# Antibody substitutions against a putative phage-related protein from Erwinia billingiae

Target sequence: MVFNDLERYRTKKIVEQFVELHRPPVSIRSLVDITYAIAGQTVELIEIRPSLGNKYSFAKIVYVRTKDVWMVYRTDSRANWRPYDVARTLEAALRMIGTDARECFFG

Starting antibody Fv, numbered sequentially along each chain: VH: EVQLVESGGGVVQPGGSLRLSCVASGFTVSEYAMNWVRQAPGKGLEWVAFVLSDESEKYYAESVRGRFTISRDDSKNTVFLQMDSLRPEDTAIYYCAKAGGKRLIGPRFLAFDHWGQGTLVTVSS VL: QSALTQPASVSGSPGQSITISCTGTTSDLGDDDPVSWYQQHPGKAPKAIIFDVSKRPSGISNRFSGSKFGNTASLTISGLQAEDEADYYCAAFDSKHRVLFGGGTKVTVL

A model of the two together, with the target as the first chain:
């Protein structure tokens, strides 16, 4: 299953706002920044090294259409995806990640 | 319960080499940025190097780049600093320090929340 | 040679407030740039007392507070006590130097 065009547009706008809010200071963005990717019904948040090209996904959010929920995943110490929590909206999933109450995403 | 213990310091002649070790307990070194910070006698703190969770990501102060190598052995929960081509200005107490956060984008990356007691390196003839 | 400038010394009497400044460039201490502060007693390892400009690690007294305006960060110690006599260092992160420390400020309690 994939997002339709309207769903993708809305998802992109919401995620872009979250990413912009959490970007590192301008002074260090040549060393480290964040971006996102949307594939199917999945959003990934990605830490990048612009000069080196390295990428490290640190959060994943999957829309489950049959249950109308958003599944949130974290990475473990081996970079494997592990369940973190469930949210009713994309905004709530992102707020959960931004709050980072368990220090799993930004640390 | 978090502890960092440095060792390997000593007296060496200019041009010589030393390898410092930092044995960690109470946390896993591969989950945090690990740092070396030095302090010359009577002087301030100078950051030397860090290694991130991805060990291929190693960063050095310009004063030591090309001469020092940070590394770690995850099976021994230990961080190393290989120091080559030592100079008198490298004389310092060398501290191992743990960042509070795993990522450069996180709020605790500059919060070195645990430090060892240091190991002294003296470079003199 | 530090890119972050601190006064060499600051003194105060018990119970007073003192402020330590840390001035750098816009690339080091601009509006969104993080700042940490470290306390070091003689013969001891440094200890983090402020991170992310104004946040205190667990176990750090609320007598310590941090702020930043323009390119100057400030550490304020209120209710000055004898045990606050130590060296204090600011730290910043930038893309060229990675981690920078200030030159240090010796606090004397009169």
């Amino acid at each position: 299953m994939v997002f339709n065009d309207l769903e993708r547009y809305r998802t992109k706008k919401i995620v872009e706002q979250f990413v912009e809010l959490h970007r590192p200071p301008v002074s260090i963005r040549s060393l480290v920044d964040i971006t996102y990717a949307i594939a199917g019904q999945t959003v990934e948040l990605i830490e990048i090294r612009p000069s080196l090209g390295n990428k490290y996904s640190f959060a994943k959010i999957v829309y489950v259409r049959t249950k109308d929920v958003w599944m949130v995943y974290r990475t473990d110490s081996r970079a494997n995806w592990r369940p973190y929590d469930v949210a009713r909206t994309l905004e709530a999933a992102l707020r959960m990640i931004g709050t980072d109450a368990r220090e799993c995403f930004f640390g | 319960e978090v502890q960092l213990v440095e060792s390997g310091g000593g007296v060496v002649q200019p041009g010589g080499s030393l390898r410092l070790s930092c044995v960690a307990s109470g946390f896993t070194v591969s989950e945090y940025a690990m740092n070396w910070v030095r302090q010359a006698p009577g002087k301030g703190l100078e950051w030397v190097a860090f290694v991130l969770s991805d060990e291929s990501e190693k960063y050095y102060a310009e004063s030591v780049r090309g001469r020092f190598t940070i590394s770690r052995d995850d099976s021994k929960n230990t961080v190393f600093l290989q120091m080559d081509s030592l100079r008198p200005e490298d004389t310092a107490i060398y501290y191992c320090a743990k960042a509070g956060g795993k990522r450069l984008i996180g709020p605790r990356f500059l919060a070195f929340d645990h430090w060892g007691q240091g190991t002294l390196v003296t470079v003199s003839s | 040679q530090s890119a972050l400038t601190q006064p060499a010394s600051v003194s105060g009497s018990p119970g007073q407030s003192i402020t330590i400044s840390c001035t750098g460039t816009t690339s080091d201490l601009g509006d969104d740039d993080p700042v940490s502060w470290y306390q070091q007693h003689p013969g001891k390892a440094p200890k983090a007392i402020i991170f992310d400009v104004s946040k205190r690690p667990s176990g750090i007294s609320n007598r310590f507070s941090g702020s930043k305006f323009g390119n100057t960060a400030s550490l304020t110690i209120s209710g000055l006590q004898a045990e606050d006599e130590a060296d204090y260092y600011c730290a910043a992160f930038d893309s060229k130097h990675r981690v920078l420390f200030g030159g240090g400020t010796k606090v004397t309690v009169l």

All structures and binding effects described here were computed, not measured in a laboratory.

## Heavy-chain tyrosine 59 to phenylalanine

Predicted affinity after tyrosine 59 to phenylalanine was reduced, and the starting design remained the current lead. The CDR-H2 tyrosine had rested against target Leu31. Phenylalanine lacks only the hydroxyl, which may therefore have mattered, but no reliable pose emerged to show how.

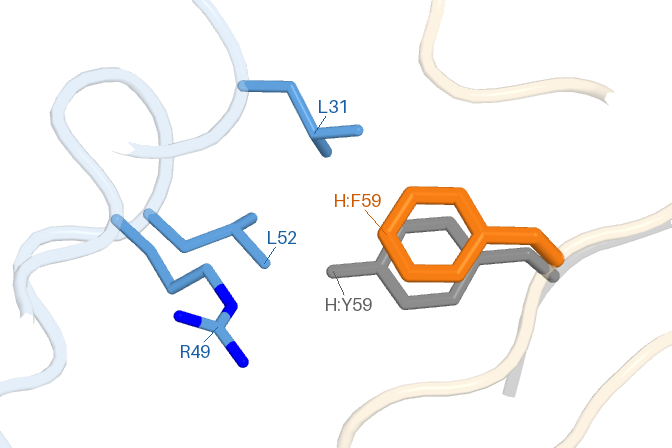
Heavy-chain tyrosine 59 to phenylalanine, overlaid on the earlier pose, with the old side chain gray, the new one orange and target Leu31, Arg49 and Leu52 blue. Here and below, any dashes link polar atoms that lie close in one sampled model; the description keeps to bonds found in a majority of the models.

## Heavy-chain leucine 52 to phenylalanine and arginine 103 to lysine, light-chain phenylalanine 93 to tyrosine

Under this triple substitution, the predicted interaction was strongly disfavoured. Heavy-chain Arg103, in CDR-H3, had made a salt bridge with target Glu47, packed against Phe58 and hydrogen-bonded to the Phe105 backbone. Heavy-chain Leu52 had grazed target Arg49, and light-chain Phe93 had covered target Ile28 and Leu31. The candidate could not be placed reliably, leaving the cause unresolved.

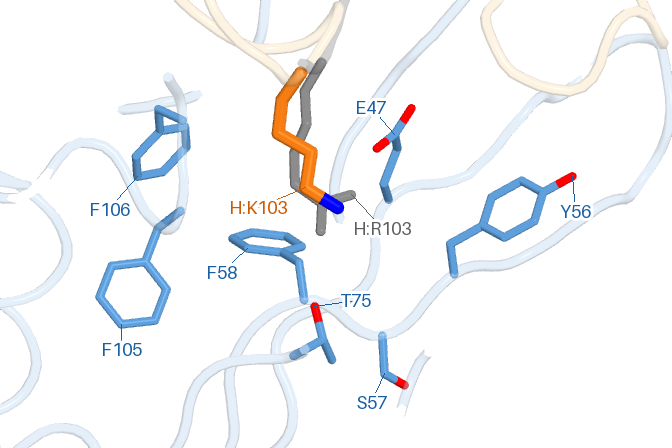
Heavy-chain arginine 103 to lysine, with target Glu47, Phe58, Phe105 and Phe106.

## Heavy-chain arginine 103 to phenylalanine, light-chain aspartate 94 to serine and serine 95 to threonine

These substitutions probably left the binder holding the target about as tightly, by prediction, and were not kept. The pose shifted, and heavy-chain Phe103 lay along target Cys104 to Gly107, perhaps compensating for the lost salt bridge. In CDR-L3, Thr95 preserved serine's hydrogen bond to the target Ser27 backbone, while position 94 stayed marginal.

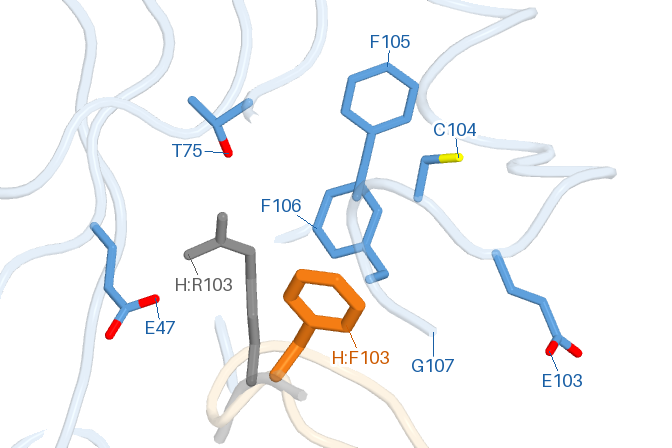
Heavy-chain arginine 103 to phenylalanine, with target Glu47 and Cys104 to Gly107.

## Heavy-chain isoleucine 105 to leucine

Due to isoleucine 105 to leucine, the modelled interaction was undermined, and the candidate was dropped. The CDR-H3 isoleucine had nestled among target Ile34, Glu47, Phe58 and Phe106. Leucine kept only Glu47 of these, meeting Pro24, Val32 and Asp33 instead. Since the two are isomers, this largely hydrophobic site seemed sensitive to where the side chain branches.

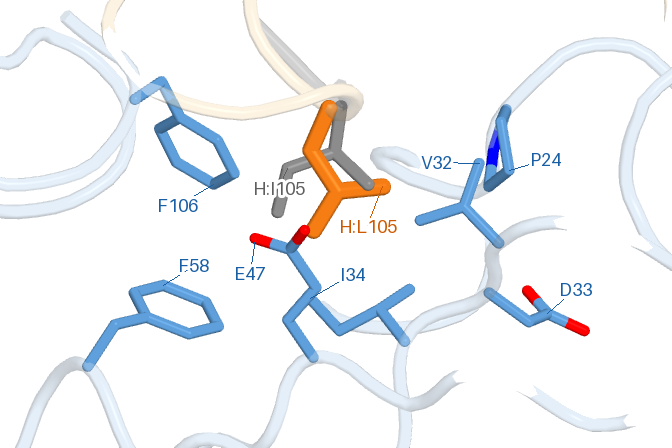
Heavy-chain isoleucine 105 to leucine, with target Pro24, Val32, Ile34, Phe58 and Phe106.

## Heavy-chain alanine 33 to isoleucine

Computed affinity after alanine 33 to isoleucine improved, and this candidate became the current lead. Neither residue at this CDR-H1 position made lasting contact with the target, but heavy-chain Arg103 gained a hydrogen bond to target Thr75. The larger side chain may have acted indirectly, by supporting neighbouring loops.

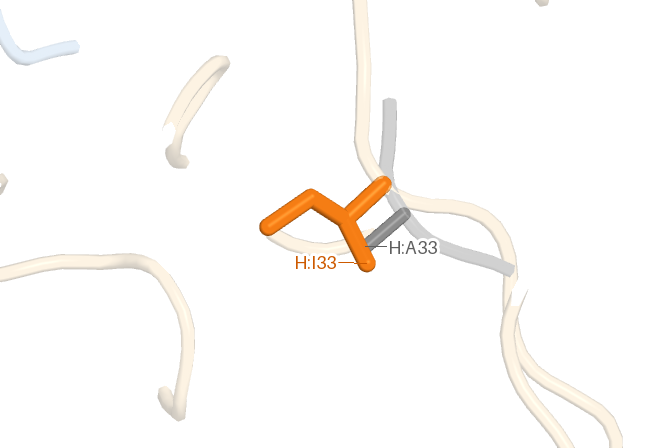
Heavy-chain alanine 33 to isoleucine, with no target residue close enough to draw.

## Heavy-chain glycine 100 to lysine, leucine 104 to tyrosine and isoleucine 105 to leucine

Under these CDR-H3 substitutions, the predicted interaction was heavily disfavoured. Lys100 gained a salt bridge to target Glu103, but Tyr104 left leucine's partners, target Leu31 and Val32, for Glu47 and Tyr56, and Leu105 missed target Ile34. The pose shifted, and heavy-chain Asp54 and Glu57 lost their hydrogen bonds to target Tyr56. One new charge pair apparently could not offset those losses.

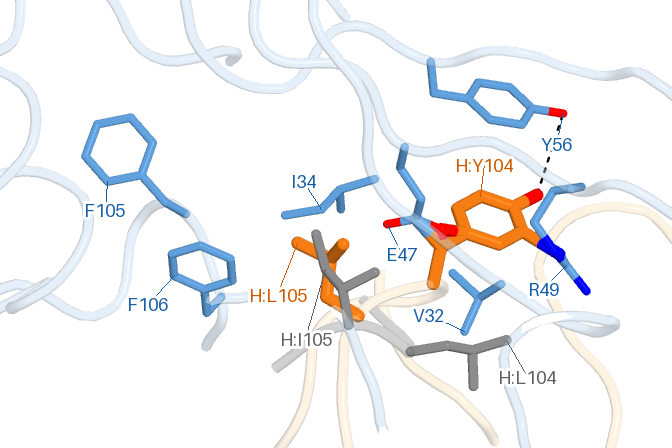
Heavy-chain leucine 104 to tyrosine and isoleucine 105 to leucine, with target Val32, Ile34, Glu47 and Tyr56.

## Heavy-chain aspartate 113 to alanine

Aspartate 113 to alanine was predicted to leave binding about as tight, and was not kept. Neither residue at this CDR-H3 position engaged the target consistently, so the charge appeared dispensable.

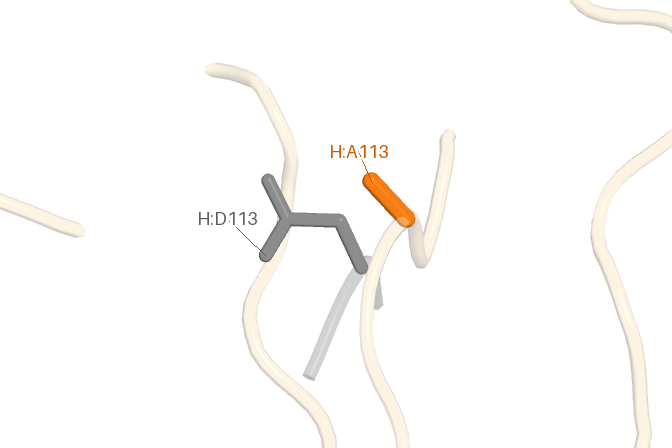
Heavy-chain aspartate 113 to alanine, with no target residue in drawing range.

## Heavy-chain glutamate 31 to valine and leucine 104 to serine, light-chain aspartate 33 to threonine

Due to these substitutions, the modelled interaction was severely undermined. Heavy-chain Val31 lost glutamate's contact with target Ser77, and light-chain Thr33 lost aspartate's hydrogen bond to target Ser27. Small, polar heavy-chain Ser104 only brushed target Val32, giving up leucine's hydrophobic packing and backbone hydrogen bond to target Glu47. The pose also moved, separating heavy-chain Glu57 from its salt-bridge partner, target Arg49. Any of these losses could have contributed.

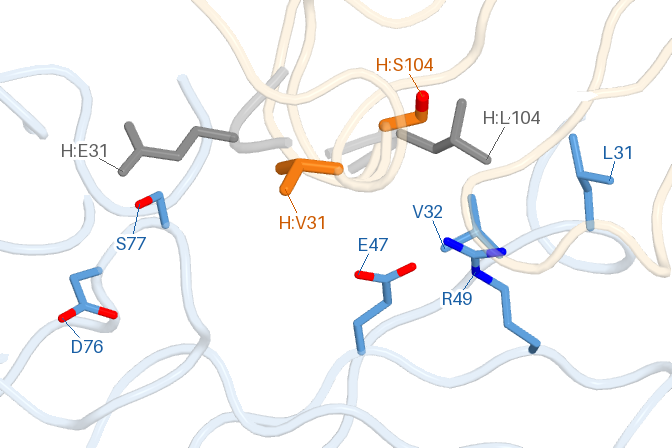
Heavy-chain leucine 104 to serine and glutamate 31 to valine, with target Leu31, Val32, Glu47 and Ser77.

## Heavy-chain serine 30 to alanine, leucine 52 to lysine and tyrosine 59 to phenylalanine

Predicted affinity after these substitutions was sharply reduced, and no dependable pose emerged. Ser30 had only skimmed target Ser77. Lys52 may have put a positive charge near target Arg49, and Phe59 had already been unfavourable alone, but their shares of the loss could not be separated.

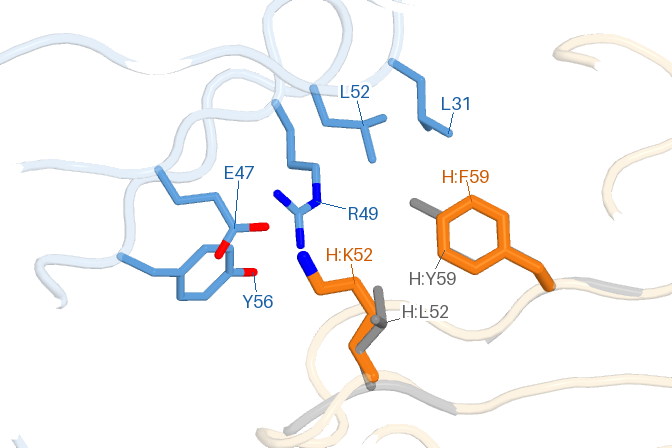
Heavy-chain leucine 52 to lysine and tyrosine 59 to phenylalanine, overlaid on the earlier pose, with target Leu31, Arg49 and Tyr56.

## Light-chain serine 27 to leucine

Under serine 27 to leucine, the computed interaction was essentially unaffected, and the current lead stood. The CDR-L1 leucine packed against target Ser27, which serine had scarcely reached, although a small polar partner offers little hydrophobic surface. Elsewhere, heavy-chain Arg103 lost its bond to target Thr75.

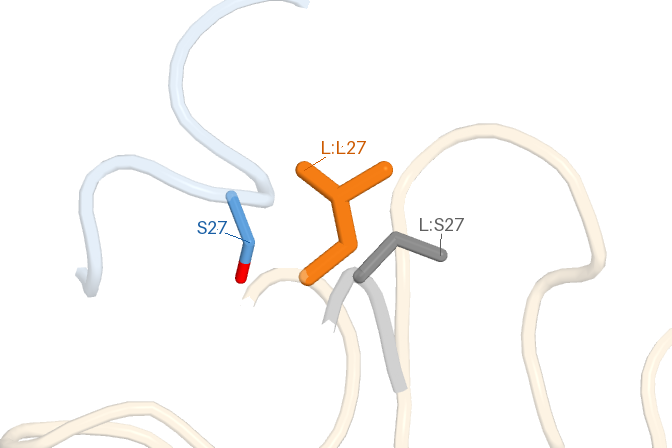
Light-chain serine 27 to leucine, with target Ser27.

## Heavy-chain alanine 99 to asparagine

Alanine 99 to asparagine probably left predicted binding just as tight, and was not adopted. Neither residue had a steady target partner. Further along CDR-H3, Lys102 gained contacts with target Phe106 and Gly107 while Arg103 released target Thr75, changes that may have balanced out.

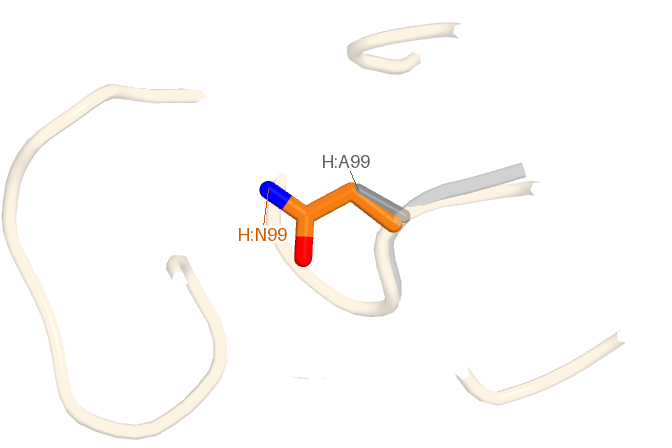
Heavy-chain alanine 99 to asparagine, with no target residue near enough to show.

## Heavy-chain phenylalanine 112 to leucine

With phenylalanine 112 to leucine, the modelled interaction was largely undisturbed, and the current lead was retained. This CDR-H3 position made no persistent target contact with either side chain, although heavy-chain Glu57 stopped packing against target Arg49.

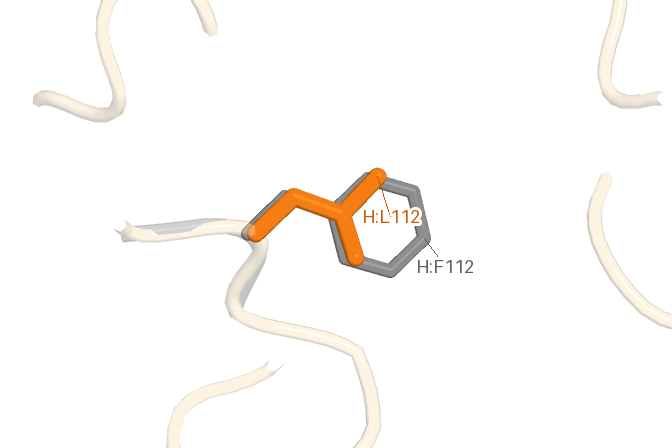
Heavy-chain phenylalanine 112 to leucine, with no target residue in drawing range.

## Heavy-chain arginine 108 to tyrosine and phenylalanine 112 to leucine, light-chain histidine 97 to leucine

Predicted affinity after these substitutions improved, and all three entered the current lead. Heavy-chain Tyr108 gave up arginine's salt bridge to target Glu103 and hydrogen bond to the Gly107 backbone, laying its ring against both residues and Phe106. In CDR-L3, Leu97 reached target Ile28, Leu31 and Val32, an aliphatic patch that histidine had not steadily engaged. Heavy-chain Leu112 had been neutral alone, so the new nonpolar packing was the likelier explanation, though neither Tyr108 nor Leu97 was tested separately.

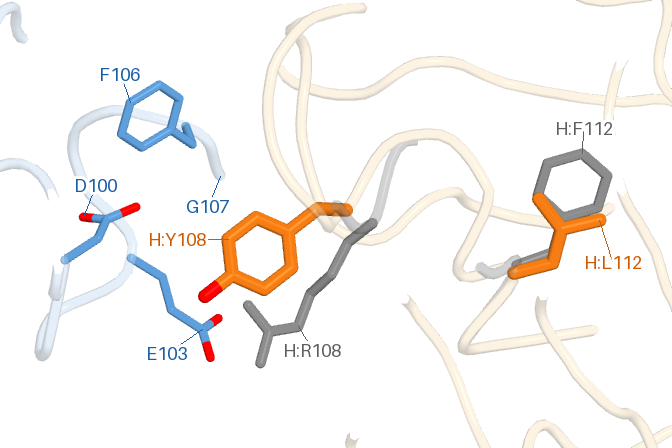
Heavy-chain arginine 108 to tyrosine and phenylalanine 112 to leucine, with target Glu103, Phe106 and Gly107.

## Heavy-chain alanine 111 to isoleucine

Under alanine 111 to isoleucine, the predicted interaction was favoured, and the candidate became the current lead. Position 111 remained without a steady target contact, but heavy-chain Lys102 gained hydrogen bonds to the backbone of target Glu103 and Phe106, and packed against the latter. The added bulk may have braced CDR-H3.

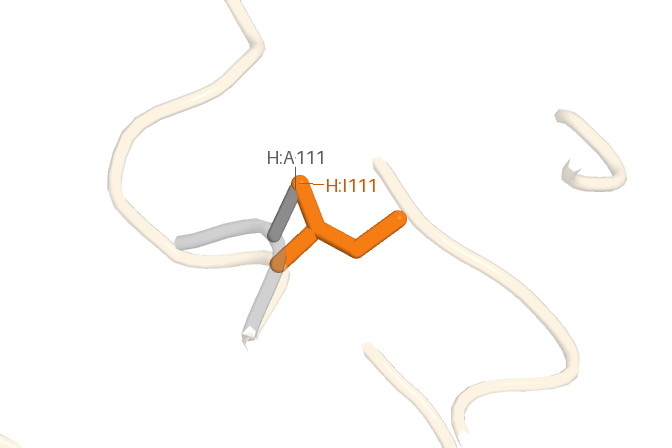
Heavy-chain alanine 111 to isoleucine, with no target residue close enough to draw.

## Heavy-chain glutamate 31 to lysine, aspartate 54 to tyrosine and arginine 103 to histidine

These substitutions were predicted to leave the antibody binding far less tightly. They replaced Glu31, hydrogen-bonded to the target Ser77 backbone, Asp54, hydrogen-bonded to target Tyr56, and Arg103, paired with target Glu47. Histidine is shorter than arginine and mostly uncharged, making it a doubtful stand-in, but without a trustworthy pose the loss could not be assigned.

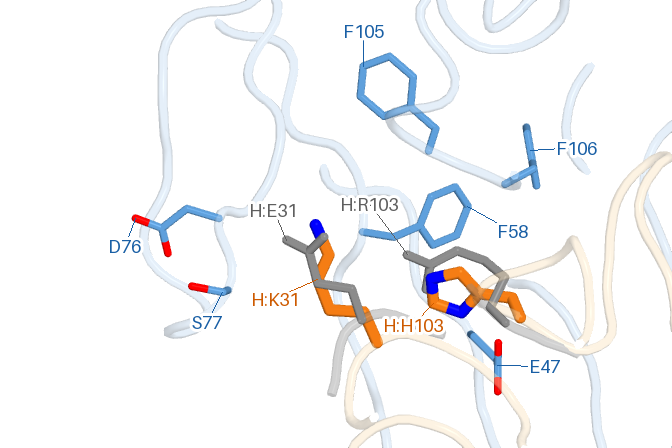
Heavy-chain arginine 103 to histidine and glutamate 31 to lysine, with target Glu47, Phe58 and Ser77.

## Heavy-chain aspartate 54 to glutamate, glycine 100 to phenylalanine and arginine 103 to lysine

Due to these substitutions, the computed interaction was greatly undermined. The longer Glu54 lost aspartate's hydrogen bond to target Tyr56. Lys103 stayed against target Phe58 and Phe105 but made no salt bridge with Glu47. Phe100 met target Glu103 and Gly107, possibly displacing heavy-chain Lys102, which lost its newly gained bonds. Conserving charge had not conserved the contacts.

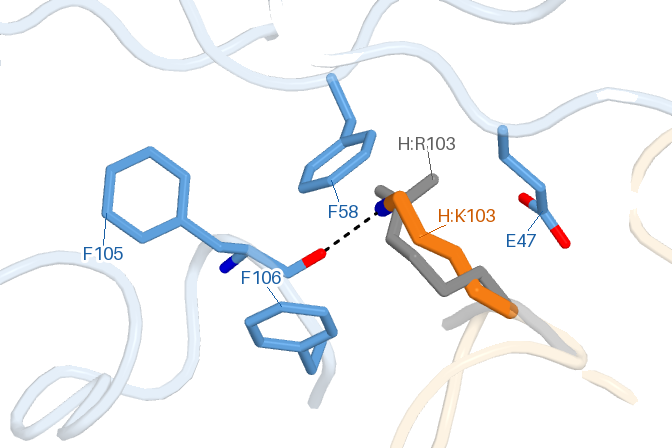
Heavy-chain arginine 103 to lysine, with target Glu47, Phe58, Phe105 and Phe106.

## What this target wants from a binder

The best design carried heavy-chain Ile33, Tyr108, Ile111 and Leu112 with light-chain Leu97. It had a confidently modelled interface and was predicted to bind far better than the start.

Final sequence: VH: EVQLVESGGGVVQPGGSLRLSCVASGFTVSEYIMNWVRQAPGKGLEWVAFVLSDESEKYYAESVRGRFTISRDDSKNTVFLQMDSLRPEDTAIYYCAKAGGKRLIGPYFLILDHWGQGTLVTVSS VL: QSALTQPASVSGSPGQSITISCTGTTSDLGDDDPVSWYQQHPGKAPKAIIFDVSKRPSGISNRFSGSKFGNTASLTISGLQAEDEADYYCAAFDSKLRVLFGGGTKVTVL

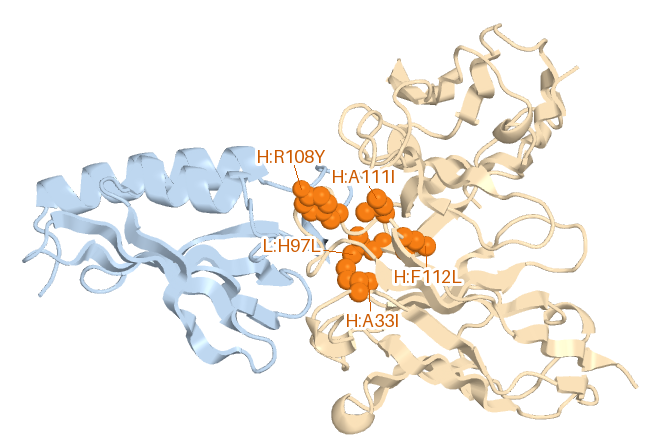
The final complex, with the target pale blue, the binder pale orange and the substituted side chains as orange spheres.

The predictions favoured an interface centred on CDR-H3, with Ile105 against target Ile34, Phe58 and Phe106, Leu104 against Val32, Arg103 paired with Glu47, and Lys102 bonded to the backbone near the target's C-terminus. Phenylalanine at heavy-chain 103 was tolerated in one combination with a shifted pose. In CDR-H2, the favoured designs kept acidic Asp54 and Glu57 facing target Tyr56, with Glu57 also pairing with Arg49.

Around that core, the predictions favoured aromatic heavy-chain Tyr108 against target Phe106 together with aliphatic light-chain Leu97 against Ile28, Leu31 and Val32. Light-chain Asp32 and Phe93 covered target Pro25, and heavy-chain Glu31 held Ser77. Isoleucine in place of alanine helped at heavy-chain 33 and 111, apparently indirectly.

The predictions argued against heavy-chain Leu105 and Phe59, each unfavourable alone. Combinations that replaced heavy-chain Leu52, Asp54, Gly100 or Leu104, or put lysine or histidine at heavy-chain 103, all fared much worse, although the individual contributions remained unresolved.